Recognition of an Archaeal Translation Initiation Factor 5A by a Helical Minibinder

The target was translation initiation factor 5A from Archaea, in the form shown here: MAYEPKKIGTIKVGRYIIDPESNEPCRVISIDKSKPGKHGAAKARMMIVGLFDNQKRQLISPVDKRVNVPIIEKNTGQVTNVEANTGFVHVMDNESYETFIVDSPTEENLKSKLNELFAAGKGVEIDYWVVMDRKKINLVREMEY
The starting minibinder, a single chain of 91 residues, was: SLEEQQIEFFKLRKDMKGYSKEVRKRWFEVLRALNELIQDEDDEEEAKKDRKELIKLARELLEELEKEGKGGSPIAKVVREIFEFLEKEEQ

Structure prediction before any mutation:
Amino acid sequence: MAYEPKKIGTIKVGRYIIDPESNEPCRVISIDKSKPGKHGAAKARMMIVGLFDNQKRQLISPVDKRVNVPIIEKNTGQVTNVEANTGFVHVMDNESYETFIVDSPTEENLKSKLNELFAAGKGVEIDYWVVMDRKKINLVREMEY
Amino acid sequence: SLEEQQIEFFKLRKDMKGYSKEVRKRWFEVLRALNELIQDEDDEEEAKKDRKELIKLARELLEELEKEGKGGSPIAKVVREIFEFLEKEEQ
């Protein structure tokens, strides 16, 4: 199951939702709740950022309405190559032995650490997320000695 | 198959703590060379180049293992199996 519905009123900052307009999994940056008049249903104004496209978006919805929350699979793998021309990263999963190729991290600290360790010929281990069948590098570390 | 050899070589990851930094570095070099050959499998010219590089790096790893008195180790056994597989492929 790739996602599950939750009431918007239960969503907390730092958690993840699927933007219904773009179908992009997003991290919630801020939530402002207001109640229009004495008898109106409460509304949430959420600022969200796409996990893969890095686009900032706003979602305004009644708190009783549901939004899909993505299921995040968390795995580890070893970097088997970094392509010099594209920056594409080749990975083998530590448990399943599945091999795959992902984009270089967009976070500068992760990108720098990955490239530095790989260029030094050191073992590079990653934590990566699988979200709606897409993969994102979350952490980079030197393989433990 | 080459993919099966890659997986068996990758499984040695769990044993790397017991080996020197130099062996671990060379293990990663061989792992990368295996990946490159697999990626280039359908490109005959690149595959020839990658095979030569894999043989070179695998030999260097085996030499380092011998230098450290570990020529009978599980890694050395797997490296020799890679050589046998590569020789069979040339037929």
Structures and outcomes alike were computed, not measured: whether a mutation strengthened, weakened or preserved binding is a prediction throughout.

The first variant carried Arg32→Ser/Leu34→Met/Ser73→Thr. In the template, Arg32, on the binder's second helix, hydrogen-bonded to the backbone of the target's Phe118 and packed against that residue. Leu34, on the same helix, and Ser73, in a loop, had no steady contact with the target. The triple mutation is worth a look, because it was predicted to impair binding severely, and the template stayed as it was. The variant had no reliably modelled interface, so its new contacts cannot be described. A likely contributor is Arg32→Ser, since serine is short and uncharged and cannot reach as arginine does.

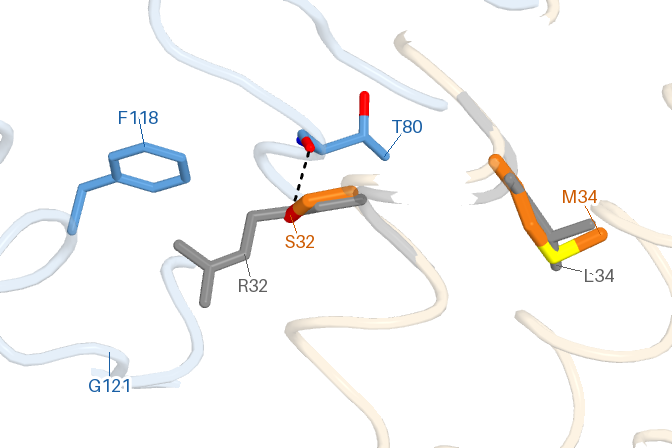
Close-up of Arg32→Ser and Leu34→Met, with the old side chains gray, the new ones orange and the target's Thr80, Phe118 and Gly121 blue. In every panel, a dashed line is a polar contact in that particular model; the text follows the consensus of the predictions, so the two can differ.

The next variant was Gln6→Leu/Gln39→Arg. Gln6, on the first helix, lay against the target's Met92, and Gln39, on the second, against its His90. What the pair did to predicted binding, relative to the template, was essentially nothing, and it was not carried forward. Leu6 still covered Met92 and Arg39 still covered His90. Around them, Arg13 gained a hydrogen bond to the backbone of the target's Asn94 but left Gln78, Leu31 lost its packing on Thr80, and Asn35 lost its hydrogen bond to His90. Both new side chains are probably long enough to preserve the original contacts.

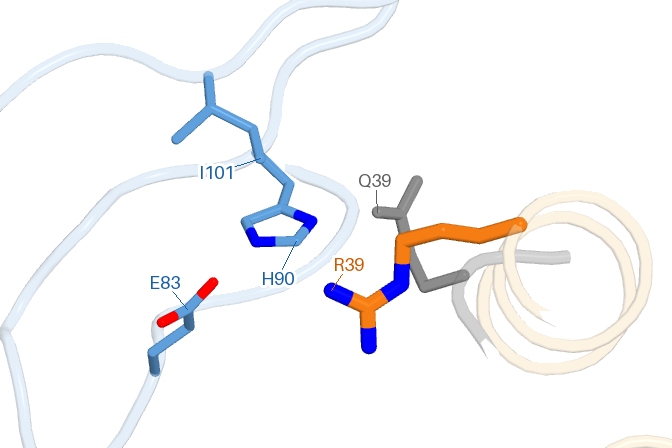
Close-up of Gln39→Arg beside the target's Glu83, His90 and Ile101.

Ile7→Trp/Phe10→Asn/Lys14→Met/Leu31→Tyr came next. On the first helix, Ile7 packed on the target's Tyr97, Phe10 spread over Gln78, Met92, Asn94 and Tyr97, and Lys14 made only glancing contact with Tyr97. On the second helix, Leu31 packed on Thr80. Predicted outcome for this variant: a large loss of affinity, with the template retained. The model gave no dependable placement for the new side chains. Phe10→Asn exchanged a broad aromatic surface for a small polar one, which may have contributed, though four changes came together.

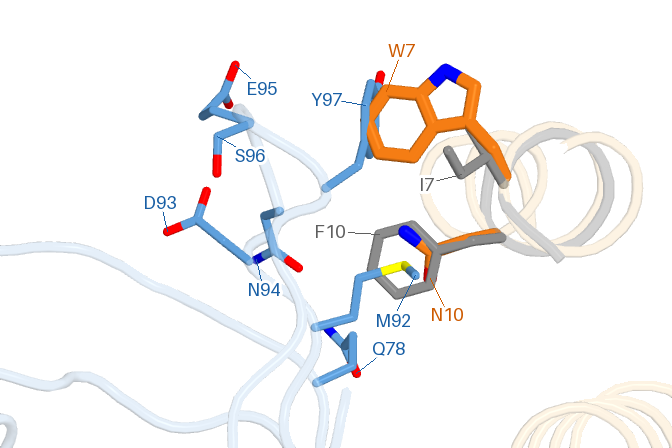
Close-up of Ile7→Trp and Phe10→Asn, laid onto the earlier design's pose, near the target's Gln78, Met92, Asn94 and Tyr97.

Lys11→Phe/Lys17→Asn altered two lysines on the first helix. Lys11 lay against the target's Tyr97 and Lys17 against its Tyr145. The double mutation is worth a look, because it was expected to impair binding strongly; the template did not change. No trustworthy interface emerged for comparison. Both replacements removed a positive charge from a side chain resting on a tyrosine, a plausible reason for the loss, but the two effects cannot be separated here.

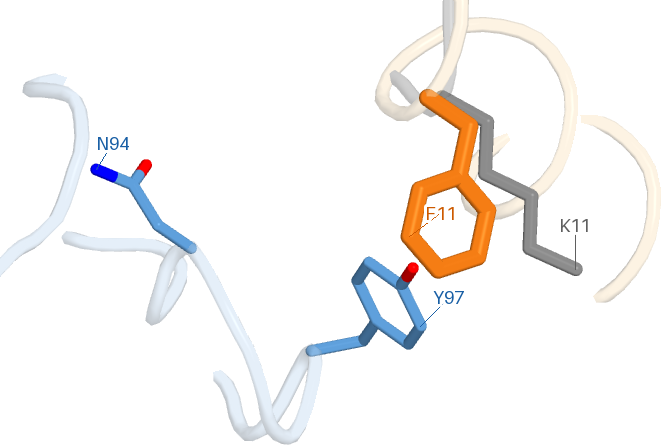
Close-up of Lys11→Phe, laid onto the earlier design's pose, near the target's Asn94 and Tyr97.

In Ile7→Val/Ser20→Ile/Arg32→Leu, the first residue packed on the target's Tyr97 and the last both packed on Phe118 and hydrogen-bonded to its backbone. Ser20, in the loop between the first two helices, had no steady target contact. What this variant did to computed binding, relative to the template, was reduce it plainly, so the template was kept. Its contacts could not be assigned with confidence. Leucine keeps some of arginine's bulk but neither its charge nor its hydrogen-bonding ability, which may explain part of the result.

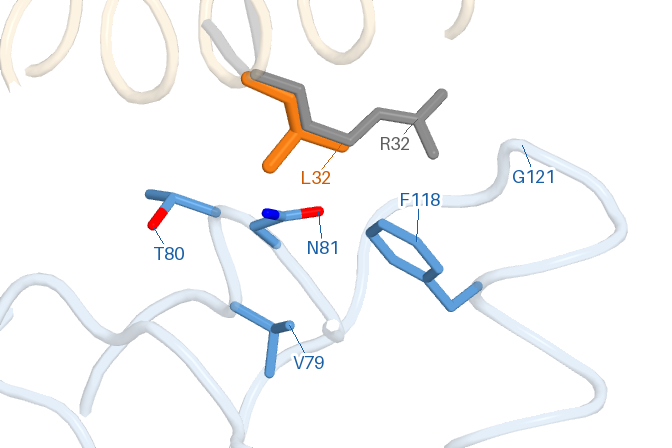
Close-up of Arg32→Leu, laid onto the earlier design's pose, near the target's Thr80, Asn81 and Phe118.

The following variant combined Gln6→Glu/Lys11→Ala/Lys21→Val/Glu36→Gln. Gln6 packed on the target's Met92, Lys11 on its Tyr97, and Glu36, on the second helix, hydrogen-bonded to its Asn81. Lys21, at the start of that helix, had no steady target contact. Predicted outcome: a large loss of affinity, with nothing carried forward. Again the modelled interface was too uncertain to read. Alanine is far shorter than lysine and probably covers Tyr97 poorly, but the other three mutations may have contributed.

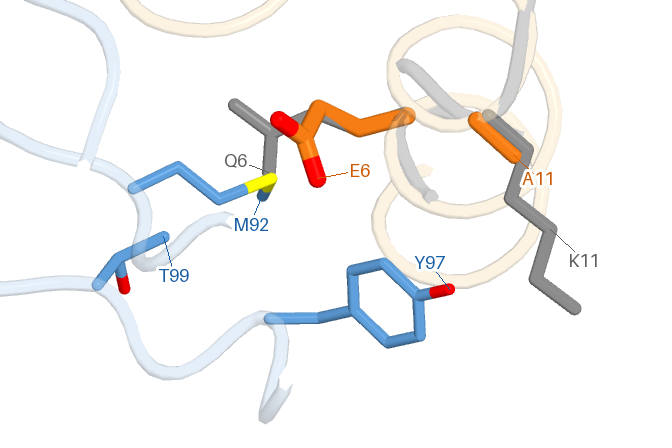
Close-up of Gln6→Glu and Lys11→Ala, laid onto the earlier design's pose, near the target's Met92, Tyr97 and Thr99.

Lys11→Tyr/Arg24→Ile/Phe28→Ile/Leu31→Phe changed one residue of the first helix and three of the second. Lys11 packed on the target's Tyr97, Arg24 on Tyr145, Phe28 on Lys122, Gly123 and Met143, and Leu31 on Thr80. This combination is worth a look, because it was predicted to impair binding severely, leaving the template in place. The model did not settle on a credible set of replacement contacts. Two positive charges disappeared at once, at Lys11 and Arg24, and that may have mattered more than the hydrophobic surface gained.

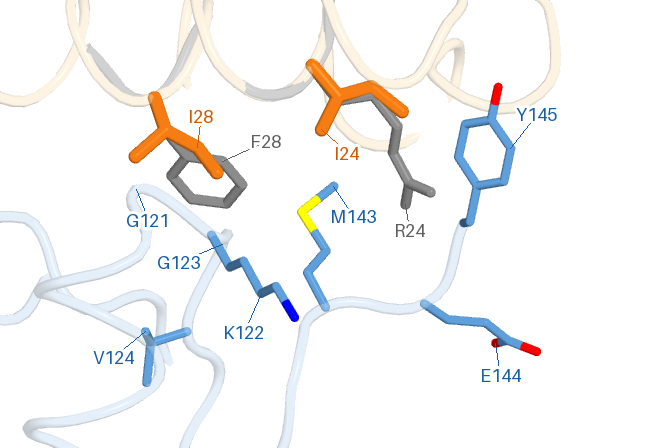
Close-up of Arg24→Ile and Phe28→Ile, laid onto the earlier design's pose, near the target's Lys122, Gly123, Met143 and Tyr145.

Lys17→Ile/Arg32→Ser took away a lysine that packed on the target's Tyr145 and an arginine that held Phe118 through packing and a backbone hydrogen bond. What this pair did to modelled binding, relative to the template, was reduce it greatly, and the template stood. No new contacts could be trusted. Both mutations removed positive charge from residues at the interface, which is the simplest inference, although the variant does not show which loss weighed more.

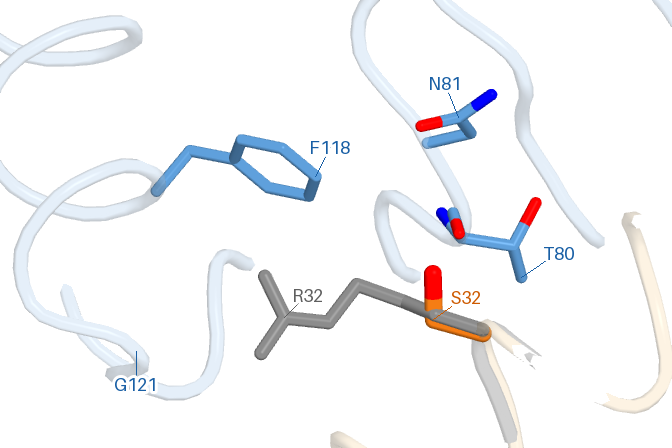
Close-up of Arg32→Ser, laid onto the earlier design's pose, near the target's Thr80, Asn81 and Phe118.

Lys11→Glu/Arg32→Leu/Glu36→Lys rearranged charge across both helices. Before the change, Lys11 packed on the target's Tyr97, Arg32 engaged Phe118 and its backbone, and Glu36 hydrogen-bonded to Asn81. Predicted outcome: a plain loss of affinity, and the template was retained. The resulting contacts were not reliably resolved. Lys11→Glu reversed a charge and Arg32→Leu erased one, so the new lysine at position 36 evidently did not compensate in the prediction.

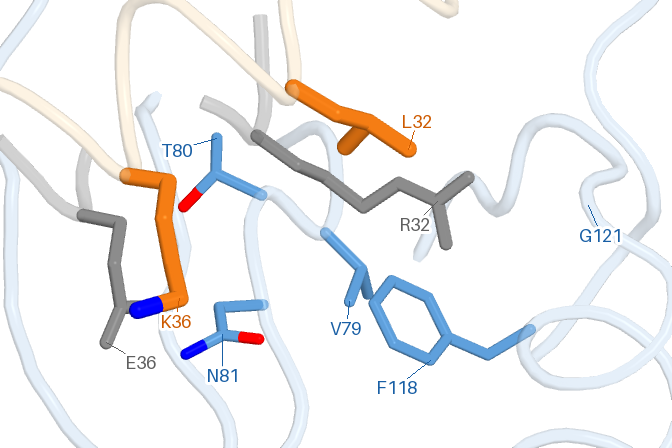
Close-up of Arg32→Leu and Glu36→Lys near the target's Thr80, Asn81 and Phe118.

Glu36→Ile/Asp42→Gly returned to the end of the second helix and the loop beyond it. Glu36 hydrogen-bonded to the target's Asn81; Asp42 had no steady target contact. The pair is worth a look, because it was predicted to improve binding, and both mutations were carried into the template. Ile36 only grazed Asn81, but Arg32 now hydrogen-bonded to and packed on that residue. Arg13 moved from Asn94 to a hydrogen bond with Gln78. Removing the acidic Glu36 may have left Arg32 freer to engage Asn81, though the contribution of Asp42→Gly was not isolated.

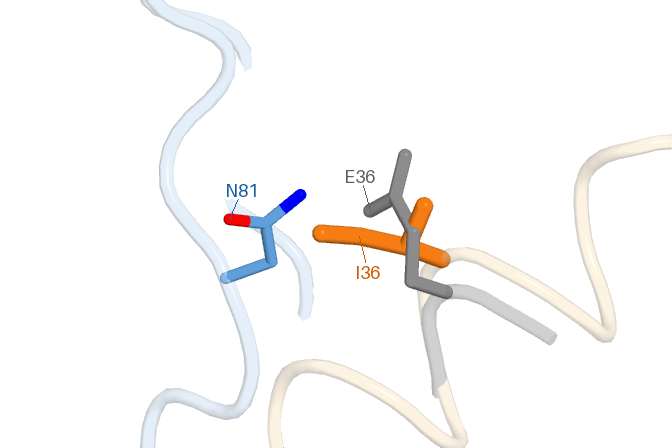
Close-up of Glu36→Ile beside the target's Asn81.

On this new template, Ile7→Arg/Arg24→His/Phe28→His/Ile36→Pro was tried. Ile7 packed on the target's Tyr97 and Arg24 on its Tyr145, while Phe28 made only light contact with Gln78, Gly121 and Lys122, and Ile36 with Asn81. What the variant did to computed binding, relative to the template, was reduce it greatly; none of its mutations was kept. The interface could not be modelled with confidence. Proline is poorly suited to the middle of a helix, so Ile36→Pro may have disturbed the binder itself, but the other changes remain possible causes.

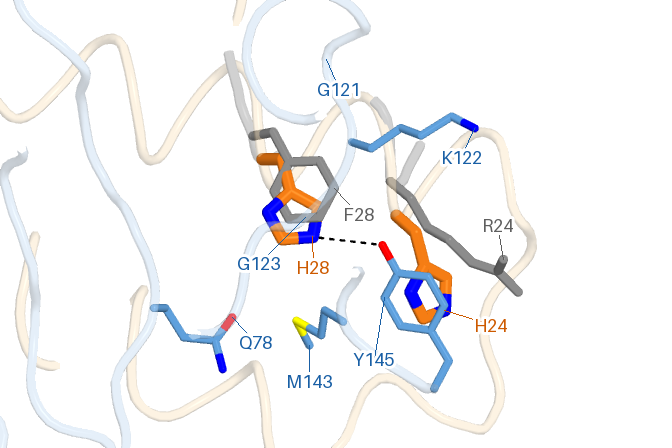
Close-up of Arg24→His and Phe28→His near the target's Gln78, Lys122, Gly123 and Tyr145.

Ala33→Gly/Ala47→Gly/Ala58→Leu/Phe83→Leu fell on the second, third and fourth helices, at four positions without steady target contact. Predicted outcome: a gain of affinity, and all four mutations joined the template. None of the new residues touched the target steadily either. The only listed change at the interface was at Arg13, which gave up its hydrogen bond to Gln78 and packed on Asn94 again. These contacts do not explain the improvement, and no single mutation can be credited.

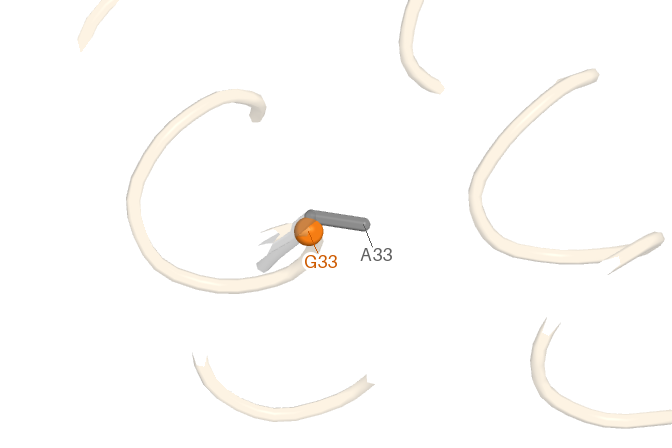
Close-up of Ala33→Gly, with no target residue close enough to be drawn.

Lys17→Arg/Phe28→His/Leu31→Ser was then made on the updated template. Lys17 packed on the target's Tyr145, Phe28 on Lys122 and Gly123, and Leu31 on Thr80. The triple mutation is worth a look, because it was not predicted to move binding appreciably, and the template was left alone. Arg17 kept its packing on Tyr145 and added a hydrogen bond to that residue's backbone. His28 packed on Gly123 and Tyr145 and hydrogen-bonded to the latter, whereas Ser31 scarcely reached Thr80. The added polar contacts may have offset the weaker contact at position 31.

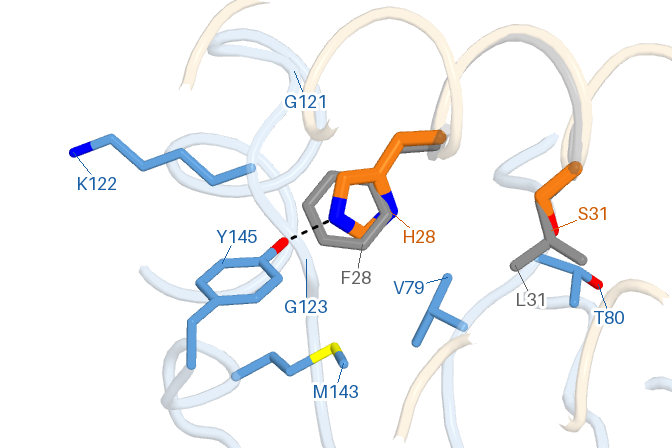
Close-up of Phe28→His and Leu31→Ser near the target's Thr80, Gly123, Met143 and Tyr145.

Phe28→His/Ile75→Leu/Lys77→Glu paired an interface mutation with two on the fourth helix. Phe28 packed on the target's Lys122 and Gly123; Ile75 and Lys77 had no steady target contact. What the variant did to predicted binding, relative to the template, was improve it, and all three mutations were carried forward. His28 kept its packing on Gly123 and gained a hydrogen bond to Tyr145, while positions 75 and 77 remained away from the target. Histidine's polarity offers a reasonable explanation, but the two distant mutations may also have helped.

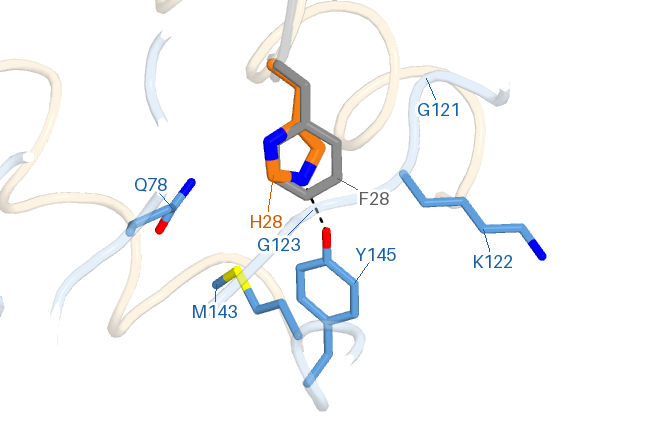
Close-up of Phe28→His near the target's Lys122, Gly123, Met143 and Tyr145.

Asn35→Thr/Gln39→Glu/Glu46→Ala followed. Asn35 packed on and hydrogen-bonded to the target's Thr80 and His90, Gln39 packed on His90, and Glu46, on the third helix, had no steady target contact. Predicted outcome: no appreciable change in affinity, so the template stayed. Thr35 kept the hydrogen bond to Thr80 and packed on Thr80, Asn81 and His90, but lost the one to His90. Glu39 still packed on His90, and Ile36 now packed on Asn81. Threonine, like asparagine, is a small polar residue, which may be why the substitution was tolerated.

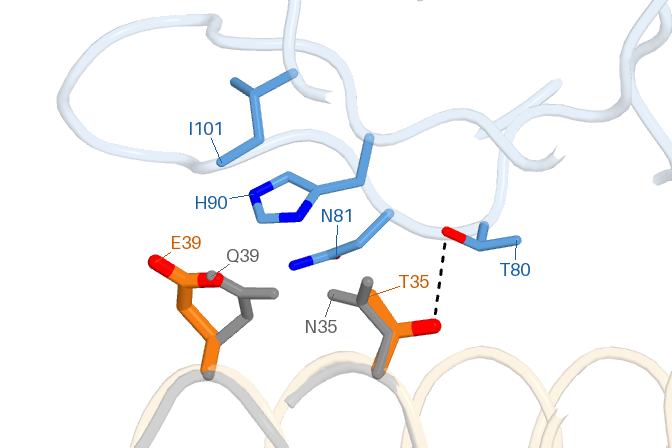
Close-up of Asn35→Thr and Gln39→Glu near the target's Thr80, Asn81 and His90.

Met16→Lys/Lys17→Ile/Arg24→His/His28→Glu altered four residues around one target side chain. Met16, Lys17 and Arg24 all packed on Tyr145, and His28 hydrogen-bonded to it while packing on Gly123. The combination is worth a look, because it was predicted to impair binding severely, and the template was unchanged. No dependable new interface was obtained. Changing every binder residue that contacted Tyr145 probably dismantled that patch, without revealing which mutation did most harm.

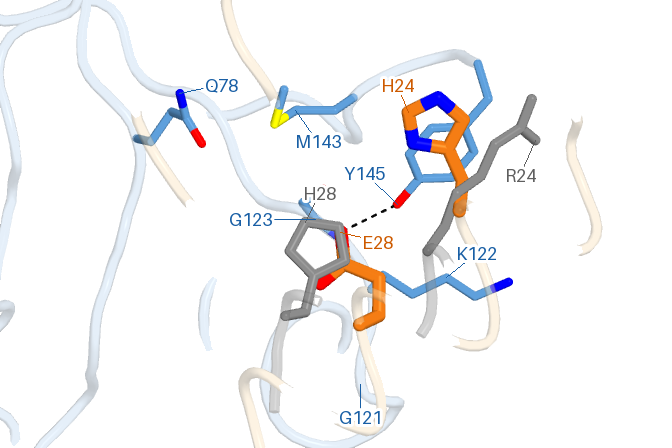
Close-up of Arg24→His and His28→Glu near the target's Gly123, Met143 and Tyr145.

Ile7→Val/His28→Phe/Arg32→Ala was the last variant. Ile7 packed on the target's Tyr97, His28 packed on Gly123 and hydrogen-bonded to Tyr145, and Arg32 hydrogen-bonded to Asn81 while packing on Asn81 and Phe118. What it did to computed binding, relative to the template, was reduce it greatly, so nothing was adopted. Val7 still packed on Tyr97. Phe28 packed on Lys122 and Gly123 without the hydrogen bond to Tyr145, Ala32 barely met Thr80, and the neighboring Trp27 lost its packing on Gln78. The lost polar contacts at positions 28 and 32 are the likeliest reason, though their shares are unresolved.

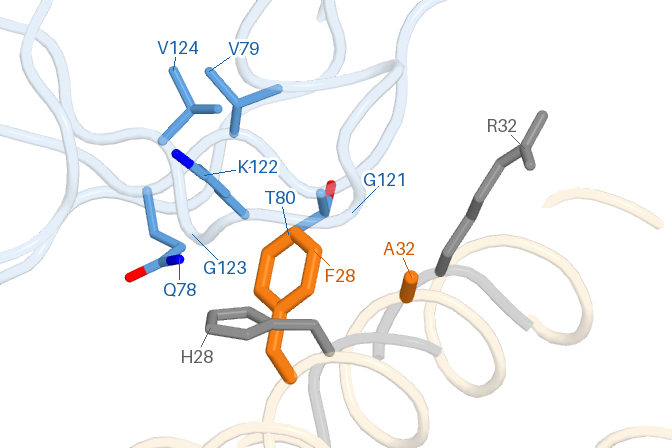
Close-up of His28→Phe and Arg32→Ala near the target's Gln78, Thr80, Lys122 and Gly123.

The best design overall was therefore the template that had gained Phe28→His, Ala33→Gly, Glu36→Ile, Asp42→Gly, Ala47→Gly, Ala58→Leu, Ile75→Leu, Lys77→Glu and Phe83→Leu. Its predicted improvement over the starting design was large, and its interface was modelled with confidence. Its sequence was: SLEEQQIEFFKLRKDMKGYSKEVRKRWHEVLRGLNILIQDEGDEEEGKKDRKELIKLLRELLEELEKEGKGGSPLAEVVREILEFLEKEEQ

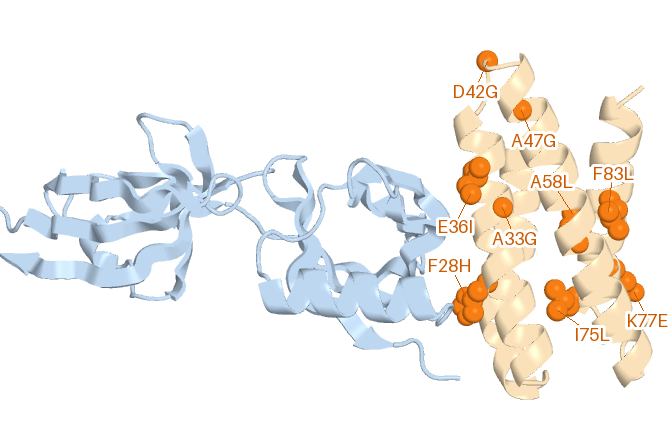
The whole final complex, with the target pale blue, the binder pale orange and the side chains that differ from the start shown as orange spheres.

The predictions favor a binder that lays its first two helices across the target, with a mixture of hydrophobic, basic and polar side chains. On the first helix, Ile7 and Phe10 supply hydrophobic contact around the target's Met92 and Tyr97. Lys11 also lies on Tyr97, and every replacement tried there, whether aromatic, small or acidic, accompanied a predicted loss. Arg13, never mutated, forms a salt bridge with the target's Glu125 in the final model.

Around the target's Tyr145, the predictions favor Met16, a basic residue at position 17, Arg24 and a polar His28. Arginine was tolerated at 17, while asparagine and isoleucine appeared only in losing combinations. Histidine at 28 also appeared in one losing variant, but that one carried a proline in the helix, among other changes.

On the second helix, Arg32 is the clearest position to preserve: serine, leucine and alanine all accompanied losses, although never alone. Position 36 suits isoleucine, provided Arg32 is there to hold Asn81. Positions 6, 35 and 39 are more forgiving, accepting leucine, threonine, and arginine or glutamate respectively in variants predicted to bind about as well. Leu31 gives useful contact with Thr80, yet serine was tolerated there alongside other changes.

What to avoid, on this evidence, is removing the basic residues at 11, 17, 24 or 32, replacing Phe10 with a small polar residue, or placing proline within the second helix. These cautions come mostly from combined mutations, so they are best read as guidance rather than as isolated effects. Mutations away from the interface also accompanied predicted gains, a reminder that contacts with the target do not account for everything.